# Shaping a nanobody against UPF0235 protein CA12_25250

The target was the bacterial UPF0235 protein CA12_25250.

Target sequence: MTAAPAATLTVKVVPGASRSAVVGWLGEALKVRVAAPPERGKANAAVLALLAEALGVPQQAVTLAAGPTSPRKTIRVEGLSNTEVRRRLGG

Starting nanobody, numbered sequentially rather than by an antibody scheme: QVQLQESGGGLVQPGGSLRLSCAASGDISRYNHLGWYRQSPGKQRELVATIFRDGHTDHVYSVKGRFTISRENAKNAWYLQMNSLKPEDTGVYYCHAFRIGFEGSWGQGTQVTVSS

Co-folded model of the target and the binder:
Amino acid sequence: MTAAPAATLTVKVVPGASRSAVVGWLGEALKVRVAAPPERGKANAAVLALLAEALGVPQQAVTLAAGPTSPRKTIRVEGLSNTEVRRRLGG
Amino acid sequence: QVQLQESGGGLVQPGGSLRLSCAASGDISRYNHLGWYRQSPGKQRELVATIFRDGHTDHVYSVKGRFTISRENAKNAWYLQMNSLKPEDTGVYYCHAFRIGFEGSWGQGTQVTVSS
């Protein structure tokens, strides 16, 4: 049967910003700024919270799939296709 | 950034209805999406419903069939019609607007209390 839709999103993170915001698409990657310090998972939590807000989905729908210590992270989004992610974050 | 103001909260019995309104200080037609969140005491703020620029809506499972989000771009406003209210719907309801490139905009909240 049909599996529930899920999307995979590459995110490039600028930590330590004064304010968190989704900046825009840089090719296939989404550029984001987060207000959290870059260390010990705080930036990761901030990225997930920002993306859930930006995509209009529940917090638990957004999880970190790869890159916990990298500014380039892979994010999994439950309940949306990749096309839907692009549409919700289109400029 | 737009400034947001909620209205329409109050005290209501189980099974009752309320209609929340969010008034924005400026043009909402370019926002990627508009939404409603709620927060019960001691809990994190949680998403309730979202309406997108194309008119598509999403509602979280716990409110599907009971709550309906809608918008009026000409009035810079959006709404949450809440029917069949339950005690677990009690909380402070916040409206929210998201536009790429900007920090999210939040209202100050309006209290909804569902109690016998």
């Amino acid at each position: 049967m049909t599996a529930a839709p899920a999307a995979t999103l590459t995110v490039k993170v600028v930590p330590g910003a004064s304010r968190s915001a989704v900046v825009g698409w840089l090719g296939e990657a989404l550029k984001v700024r987060v207000a959290a310090p870059p260390e010990r998972g705080k930036a990761n939590a901030a990225v997930l919270a920002l993306l859930a807000e930006a995509l209009g989905v529940p917090q638990q729908a957004v999880t970190l799939a790869a890159g916990p210590t990298s500014p380039r992270k892979t994010i999994r989004v439950e309940g949306l296709s990749n096309t839907e992610v692009r549409r919700r974050l289109g400029g | 950034q737009v400034q947001l103001q909620e209205s329409g909260g109050g005290l209501v019995q189980p099974g009752g209805s309320l209609r929340l309104s969010c008034a924005a200080s400026g043009d909402i037609s370019r926002y990627n999406h508009l939404g409603w969140y709620r927060q019960s005491p001691g809990k994190q703020r949680e998403l309730v419903a979202t309406i997108f620029r194309d008119g598509h809506t999403d509602h979280v499972y716990s409110v599907k069939g009971r709550f309906t989000i809608s918008r009026e771009n000409a009035k810079n406003a959006w709404y949450l019609q809440m029917n069949s209210l339950k005690p677990e719907d009690t909380g402070v309801y916040y409206c929210h607007a998201f536009r790429i490139g900007f920090e999210g905009s939040w209202g100050q909240g309006t209290q909804v209390t569902v109690s016998s």

All structures and outcomes here are computed predictions, untested by experiment.

## CDR2 and the target's Arg88

Computed for asparagine in place of the binder's Asp58: essentially unaltered binding. The aspartate had formed a salt bridge with the target's Arg88, whereas the neutral asparagine only grazed the target's Gly56. The bridge apparently added little, as is common for charge pairs exposed to water. The starting sequence remained the working design.

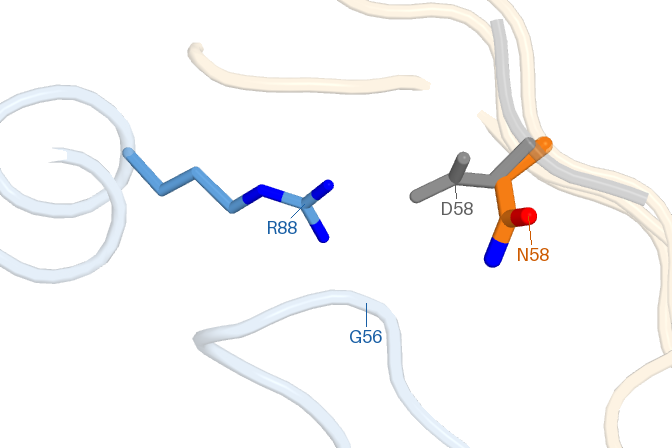
Asparagine (orange) in place of the binder's Asp58 (gray), with the target's Gly56 and Arg88 in blue. Throughout, dashed lines are the polar contacts of just the one model drawn; the text counts only contacts that most of the models share.

## Polar contacts in CDR1 and CDR3

Introducing leucine in place of the binder's Asn32 brought a decline in predicted binding. The asparagine had hydrogen-bonded to the target's backbone at Arg88 and Gly90. Leucine rested against the target's Leu89 and Gly90, but its hydrocarbon side chain could not replace those bonds, a likely reason for the decline. The binder's Phe98 also lost contact with the target's Leu89, and the binder's Ile100 with the target's Gly24.

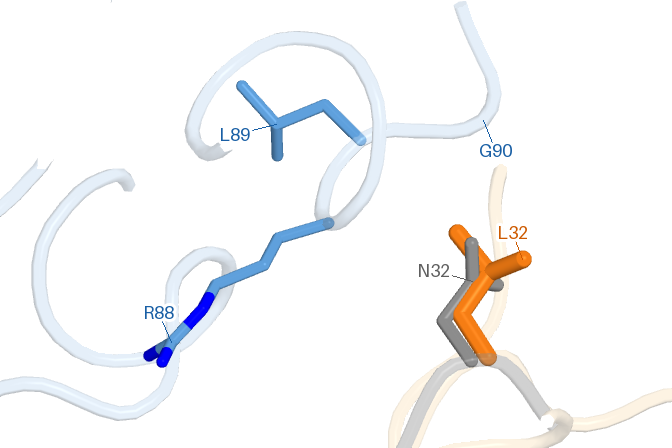
Leucine in place of the binder's Asn32, with the target's Arg88, Leu89 and Gly90.

When it came to glycine in place of the binder's Glu103, modelled binding got worse. The glutamate had lain against the target's Arg19 and paired with its positive charge, while glycine made no lasting contact. The same contacts of the binder's Phe98 and Ile100 disappeared again, as did the bond from its Asn32 to the target's Arg88. Losing the salt bridge and adding a flexible glycine may both have loosened CDR3.

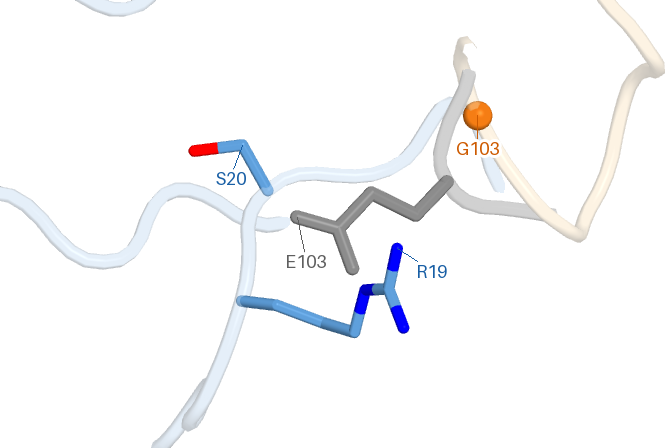
Glycine in place of the binder's Glu103, with the target's Arg19 and Ser20.

## Around the target's Ala54 and the adjoining loop

Computed for tyrosine in place of the binder's His33: much weaker binding. The histidine had sat against the target's Ala54 and hydrogen-bonded to the backbone of that residue and the neighboring Glu53, near the end of a helix. With tyrosine, the binder could not be placed reliably. The longer side chain may not have fitted so close to the helix.

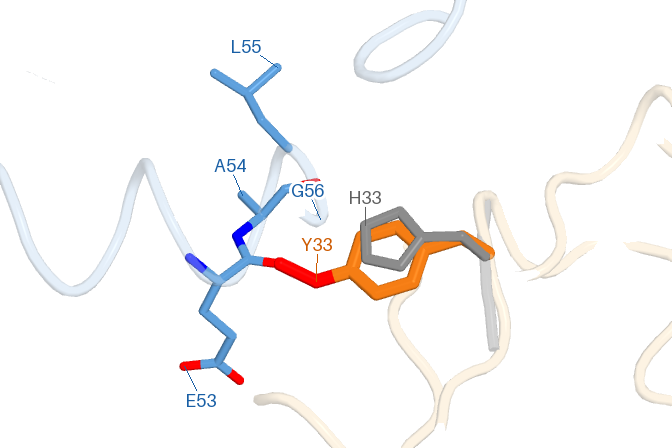
Tyrosine in place of the binder's His33, with the target's Glu53, Ala54, Leu55 and Gly56.

Putting tyrosine in place of the binder's Asp58 gave no real shift in predicted binding. The salt bridge to the target's Arg88 gave way to contact with the target's Pro58. Aromatic rings often sit well against proline, but this exchange seemed to be an even trade, and the working design kept its aspartate.

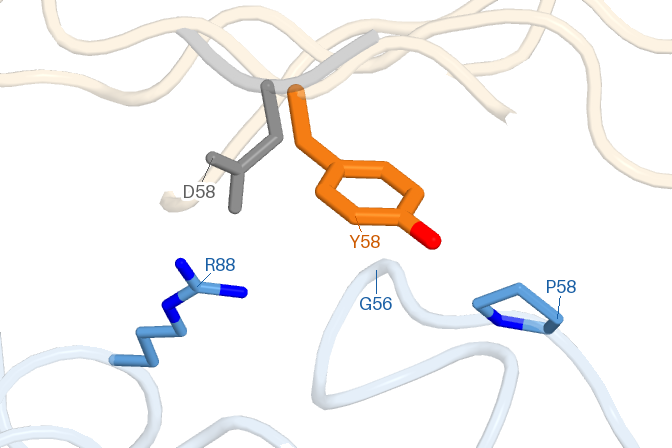
Tyrosine in place of the binder's Asp58, with the target's Gly56, Pro58 and Arg88.

As for leucine in place of the binder's Phe98, predicted binding got far worse. This CDR3 ring had touched the target's Val22, Ala54 and Leu89, spanning a hydrophobic patch formed by a strand and two helices. The variant yielded no dependable bound structure. Leucine is also hydrophobic, so the patch probably needed the ring's reach and flat shape.

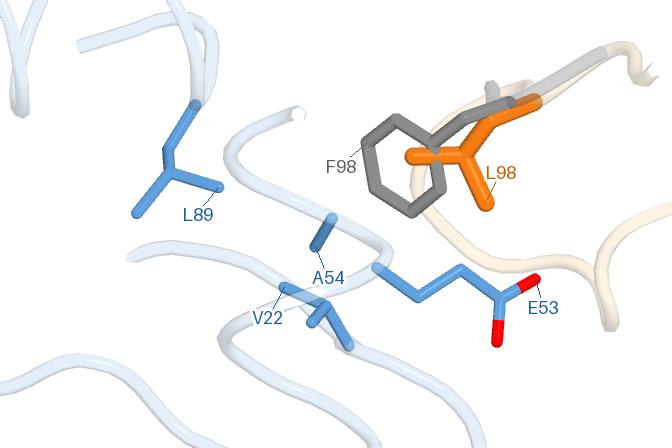
Leucine in place of the binder's Phe98, with the target's Val22, Glu53, Ala54 and Leu89.

The computed result for methionine in place of the binder's His33 was weaker binding. Methionine lay along the target from Glu53 to Gly56, without histidine's hydrogen bonds to the backbone. The binder's Phe98 gained contact with the target's Leu50 at the expense of Leu89, the binder's Asn32 lost its bond to the target's Arg88, and the binder's Ile100 left the target's Gly24. Broader packing seemed a poor substitute for polar bonds here.

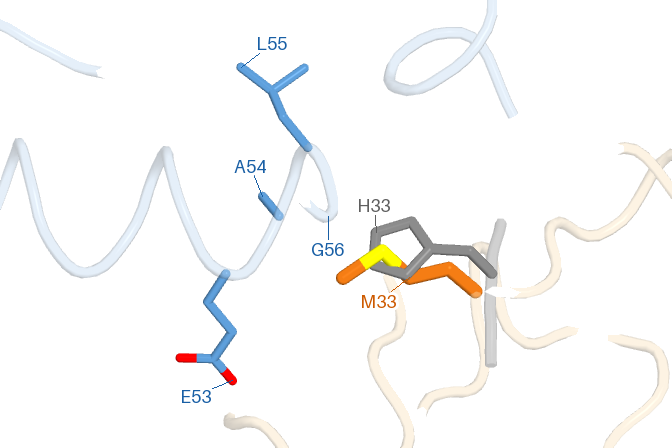
Methionine in place of the binder's His33, with the target's Glu53 through Gly56.

Introducing phenylalanine in place of the binder's His33 produced a steep decline in predicted binding. As with tyrosine, no trustworthy arrangement of the complex emerged. Phenylalanine added bulk while removing the ring nitrogens that had let histidine bond to the backbone of the target's Glu53 and Ala54, and either change could have hurt.

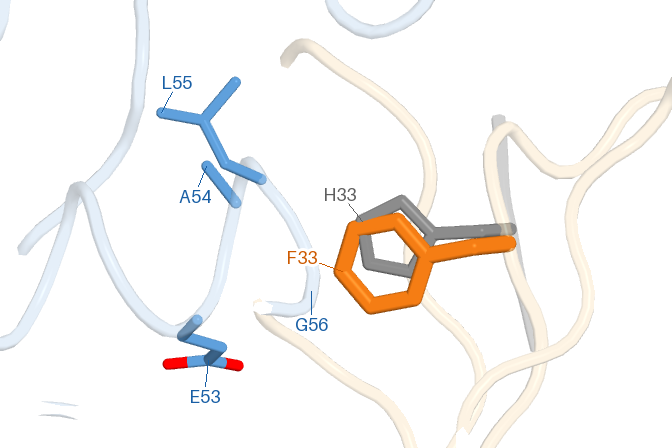
Phenylalanine in place of the binder's His33, with the target's Glu53 through Gly56.

## The target's strand at Val22

When it came to valine in place of the binder's Gly101, modelled binding got worse. Both residues made the same main-chain hydrogen bond with the target's Val22, but the binder's adjacent Ile100 lost touch with the target's Gly24. Branched valine allows fewer backbone shapes than glycine and may have strained CDR3. The working design was still the starting sequence.

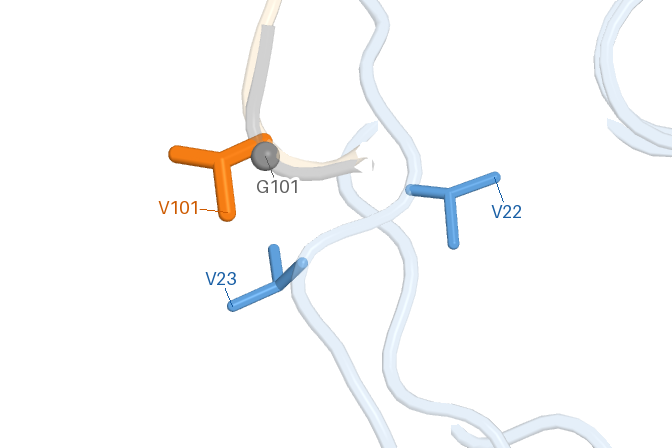
Valine in place of the binder's Gly101, with the target's Val22 and Val23.

## CDR2 and the target's Arg87

Computed for lysine in place of the binder's His56: tighter binding. The histidine had only brushed the target's Arg88, and the lysine ended up near the target's Arg87. Two positive charges would normally repel, so the contacts did not explain the gain. Lys56 became part of the working design.

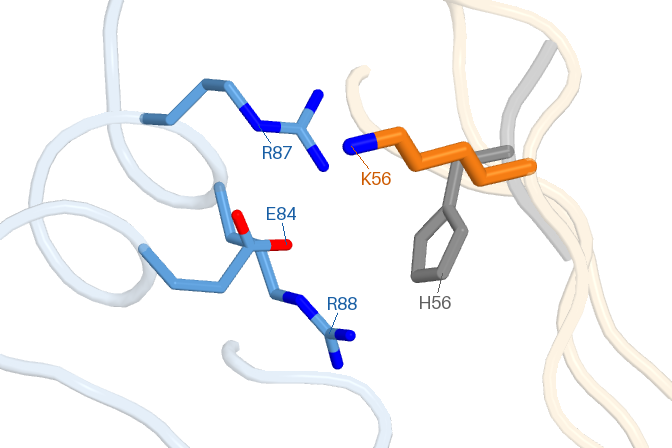
Lysine in place of the binder's His56, with the target's Glu84, Arg87 and Arg88.

## Along the target's helix at Glu53

Introducing isoleucine in place of the binder's Phe98 led to a large decline in predicted binding. Where the ring had reached the target's Val22, Ala54 and Leu89, isoleucine touched only Ala54. Hydrogen bonds also vanished from the binder's Asn32 to the target's Arg88 and Gly90, and from the binder's His96 to the target's Glu53. Together with the leucine variant, this suggested that the ring helped seat the surrounding interface.

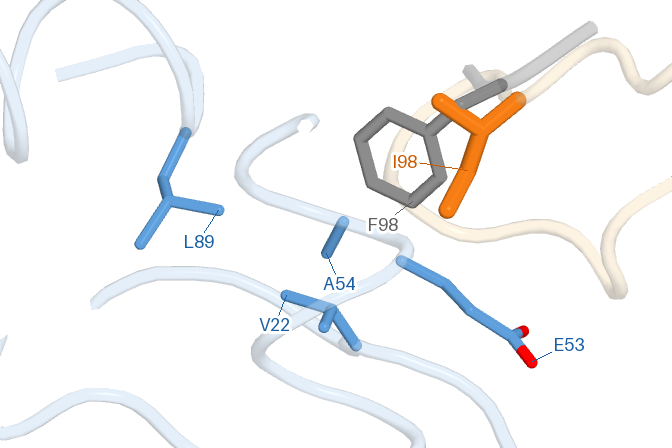
Isoleucine in place of the binder's Phe98, with the target's Val22, Glu53, Ala54 and Leu89.

With proline in place of the binder's Gly104, modelled binding got worse. This CDR3 glycine had made only glancing contact with the target's Glu53. Proline settled against the target's Leu50, but the binder's His96 lost its hydrogen bond to the target's Glu53. Proline's rigid backbone may have cost more than the new contact returned.

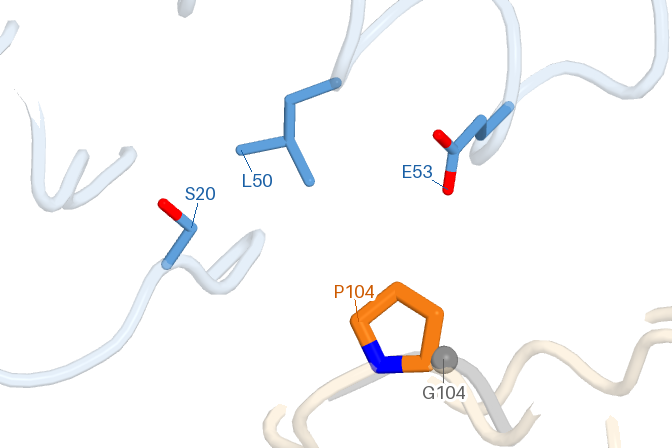
Proline in place of the binder's Gly104, with the target's Ser20, Leu50 and Glu53.

The computed result for asparagine in place of the binder's His33 was tighter binding. Asparagine kept the hydrogen bonds to the backbone of the target's Glu53 and Ala54, while giving up histidine's packing against Ala54. The binder's framework residue Trp106 came into contact with the target's Glu53, although the binder's His96 no longer hydrogen-bonded to it. Given the tyrosine, phenylalanine and methionine variants, this site appeared to prefer a compact polar side chain. Asn33 joined Lys56 in the working design.

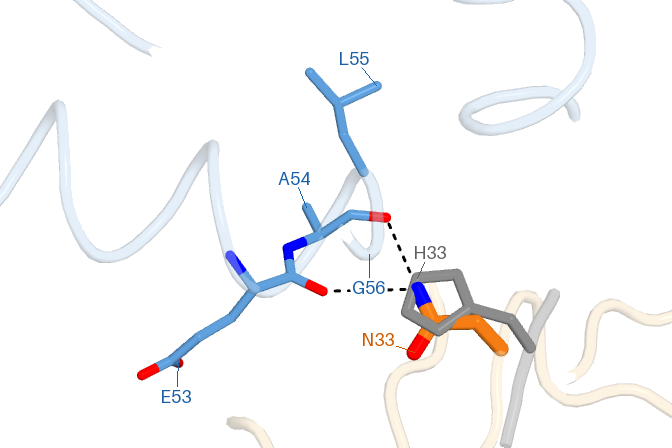
Asparagine in place of the binder's His33, with the target's Glu53 through Gly56.

## The CDR2 and CDR3 flanks

Putting tryptophan in place of the binder's Asp58 brought no appreciable shift in predicted binding. Like tyrosine, it exchanged the salt bridge with the target's Arg88 for packing against the target's Pro58. Neither charge nor size seemed decisive here, and the substitution was not kept.

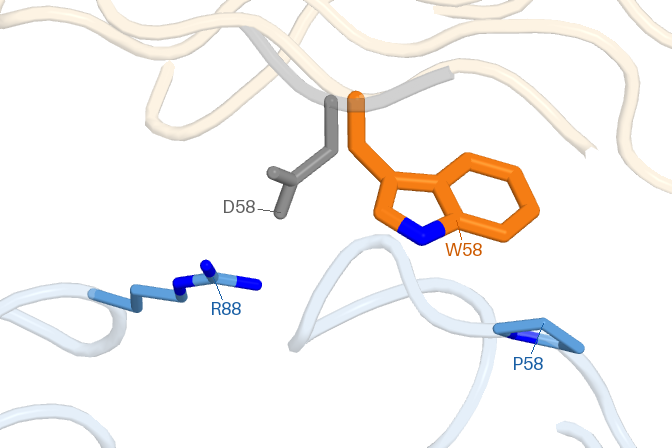
Tryptophan in place of the binder's Asp58, with the target's Pro58 and Arg88.

When it came to arginine in place of the binder's Ile100, predicted binding stayed about where it was. Isoleucine had leaned on the target's Val22 and Leu89. Arginine stretched along the target's Val22, Val23 and Gly24 and hydrogen-bonded to its backbone at Leu89. The cost of immobilizing a long, charged side chain may have offset these contacts. The working design retained isoleucine.

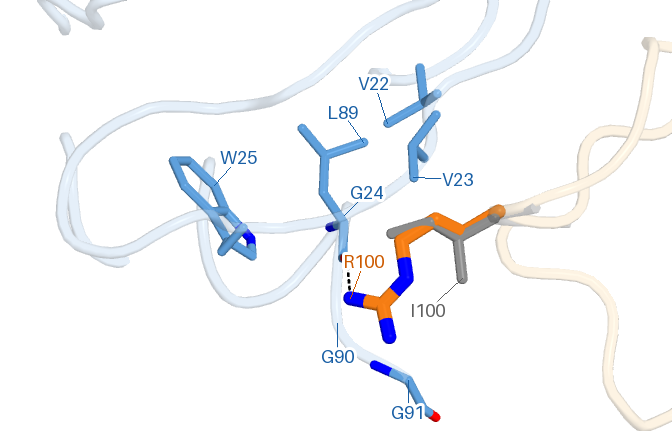
Arginine in place of the binder's Ile100, with the target's Val22 through Trp25 and Leu89 through Gly91.

Computed for isoleucine in place of the binder's Phe102: much the same binding. Both side chains merely skimmed the target's Ala21, so there was probably little to gain or lose. The substitution was not carried forward.

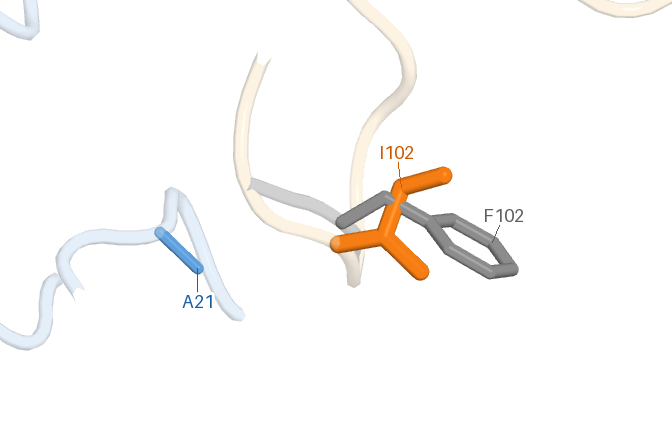
Isoleucine in place of the binder's Phe102, with the target's Ala21.

## The whole interface

The best design carried asparagine in place of His33 and lysine in place of His56, and its predicted binding was far better than that of the starting nanobody.

Final sequence: QVQLQESGGGLVQPGGSLRLSCAASGDISRYNNLGWYRQSPGKQRELVATIFRDGKTDHVYSVKGRFTISRENAKNAWYLQMNSLKPEDTGVYYCHAFRIGFEGSWGQGTQVTVSS

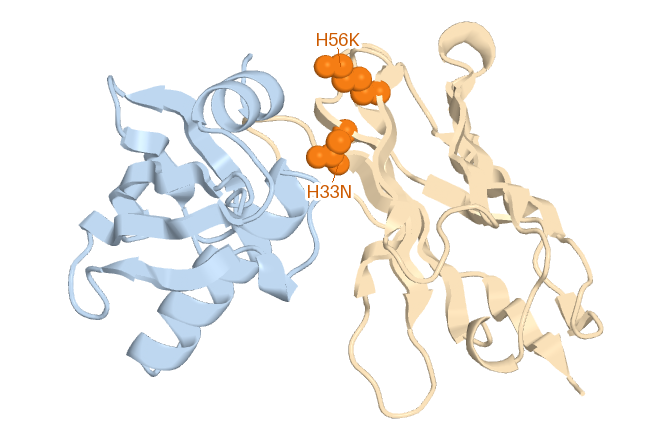
The final complex, with the target in pale blue, the binder in pale orange and the binder's Asn33 and Lys56 side chains as orange spheres.

The predictions favored an aromatic ring at binder position 98, spanning the target's Val22, Ala54 and Leu89. They also favored compact hydrogen-bonding side chains in CDR1, with the binder's Asn32 reaching the target's backbone at Arg88 and Gly90, and the binder's Asn33 reaching it at Glu53 and Ala54. In the binder's CDR3, they preferred Glu103 opposite the target's Arg19, along with glycines at positions 101 and 104. Lysine was favored at binder position 56 for unclear reasons, while positions 58, 100 and 102 tolerated the substitutions tried.

By the same predictions, a binder for this target should avoid smaller aliphatic side chains at 98, hydrophobic or bulky aromatic replacements for the polar residues at 32 and 33, glycine at 103, and stiffer residues in place of the CDR3 glycines.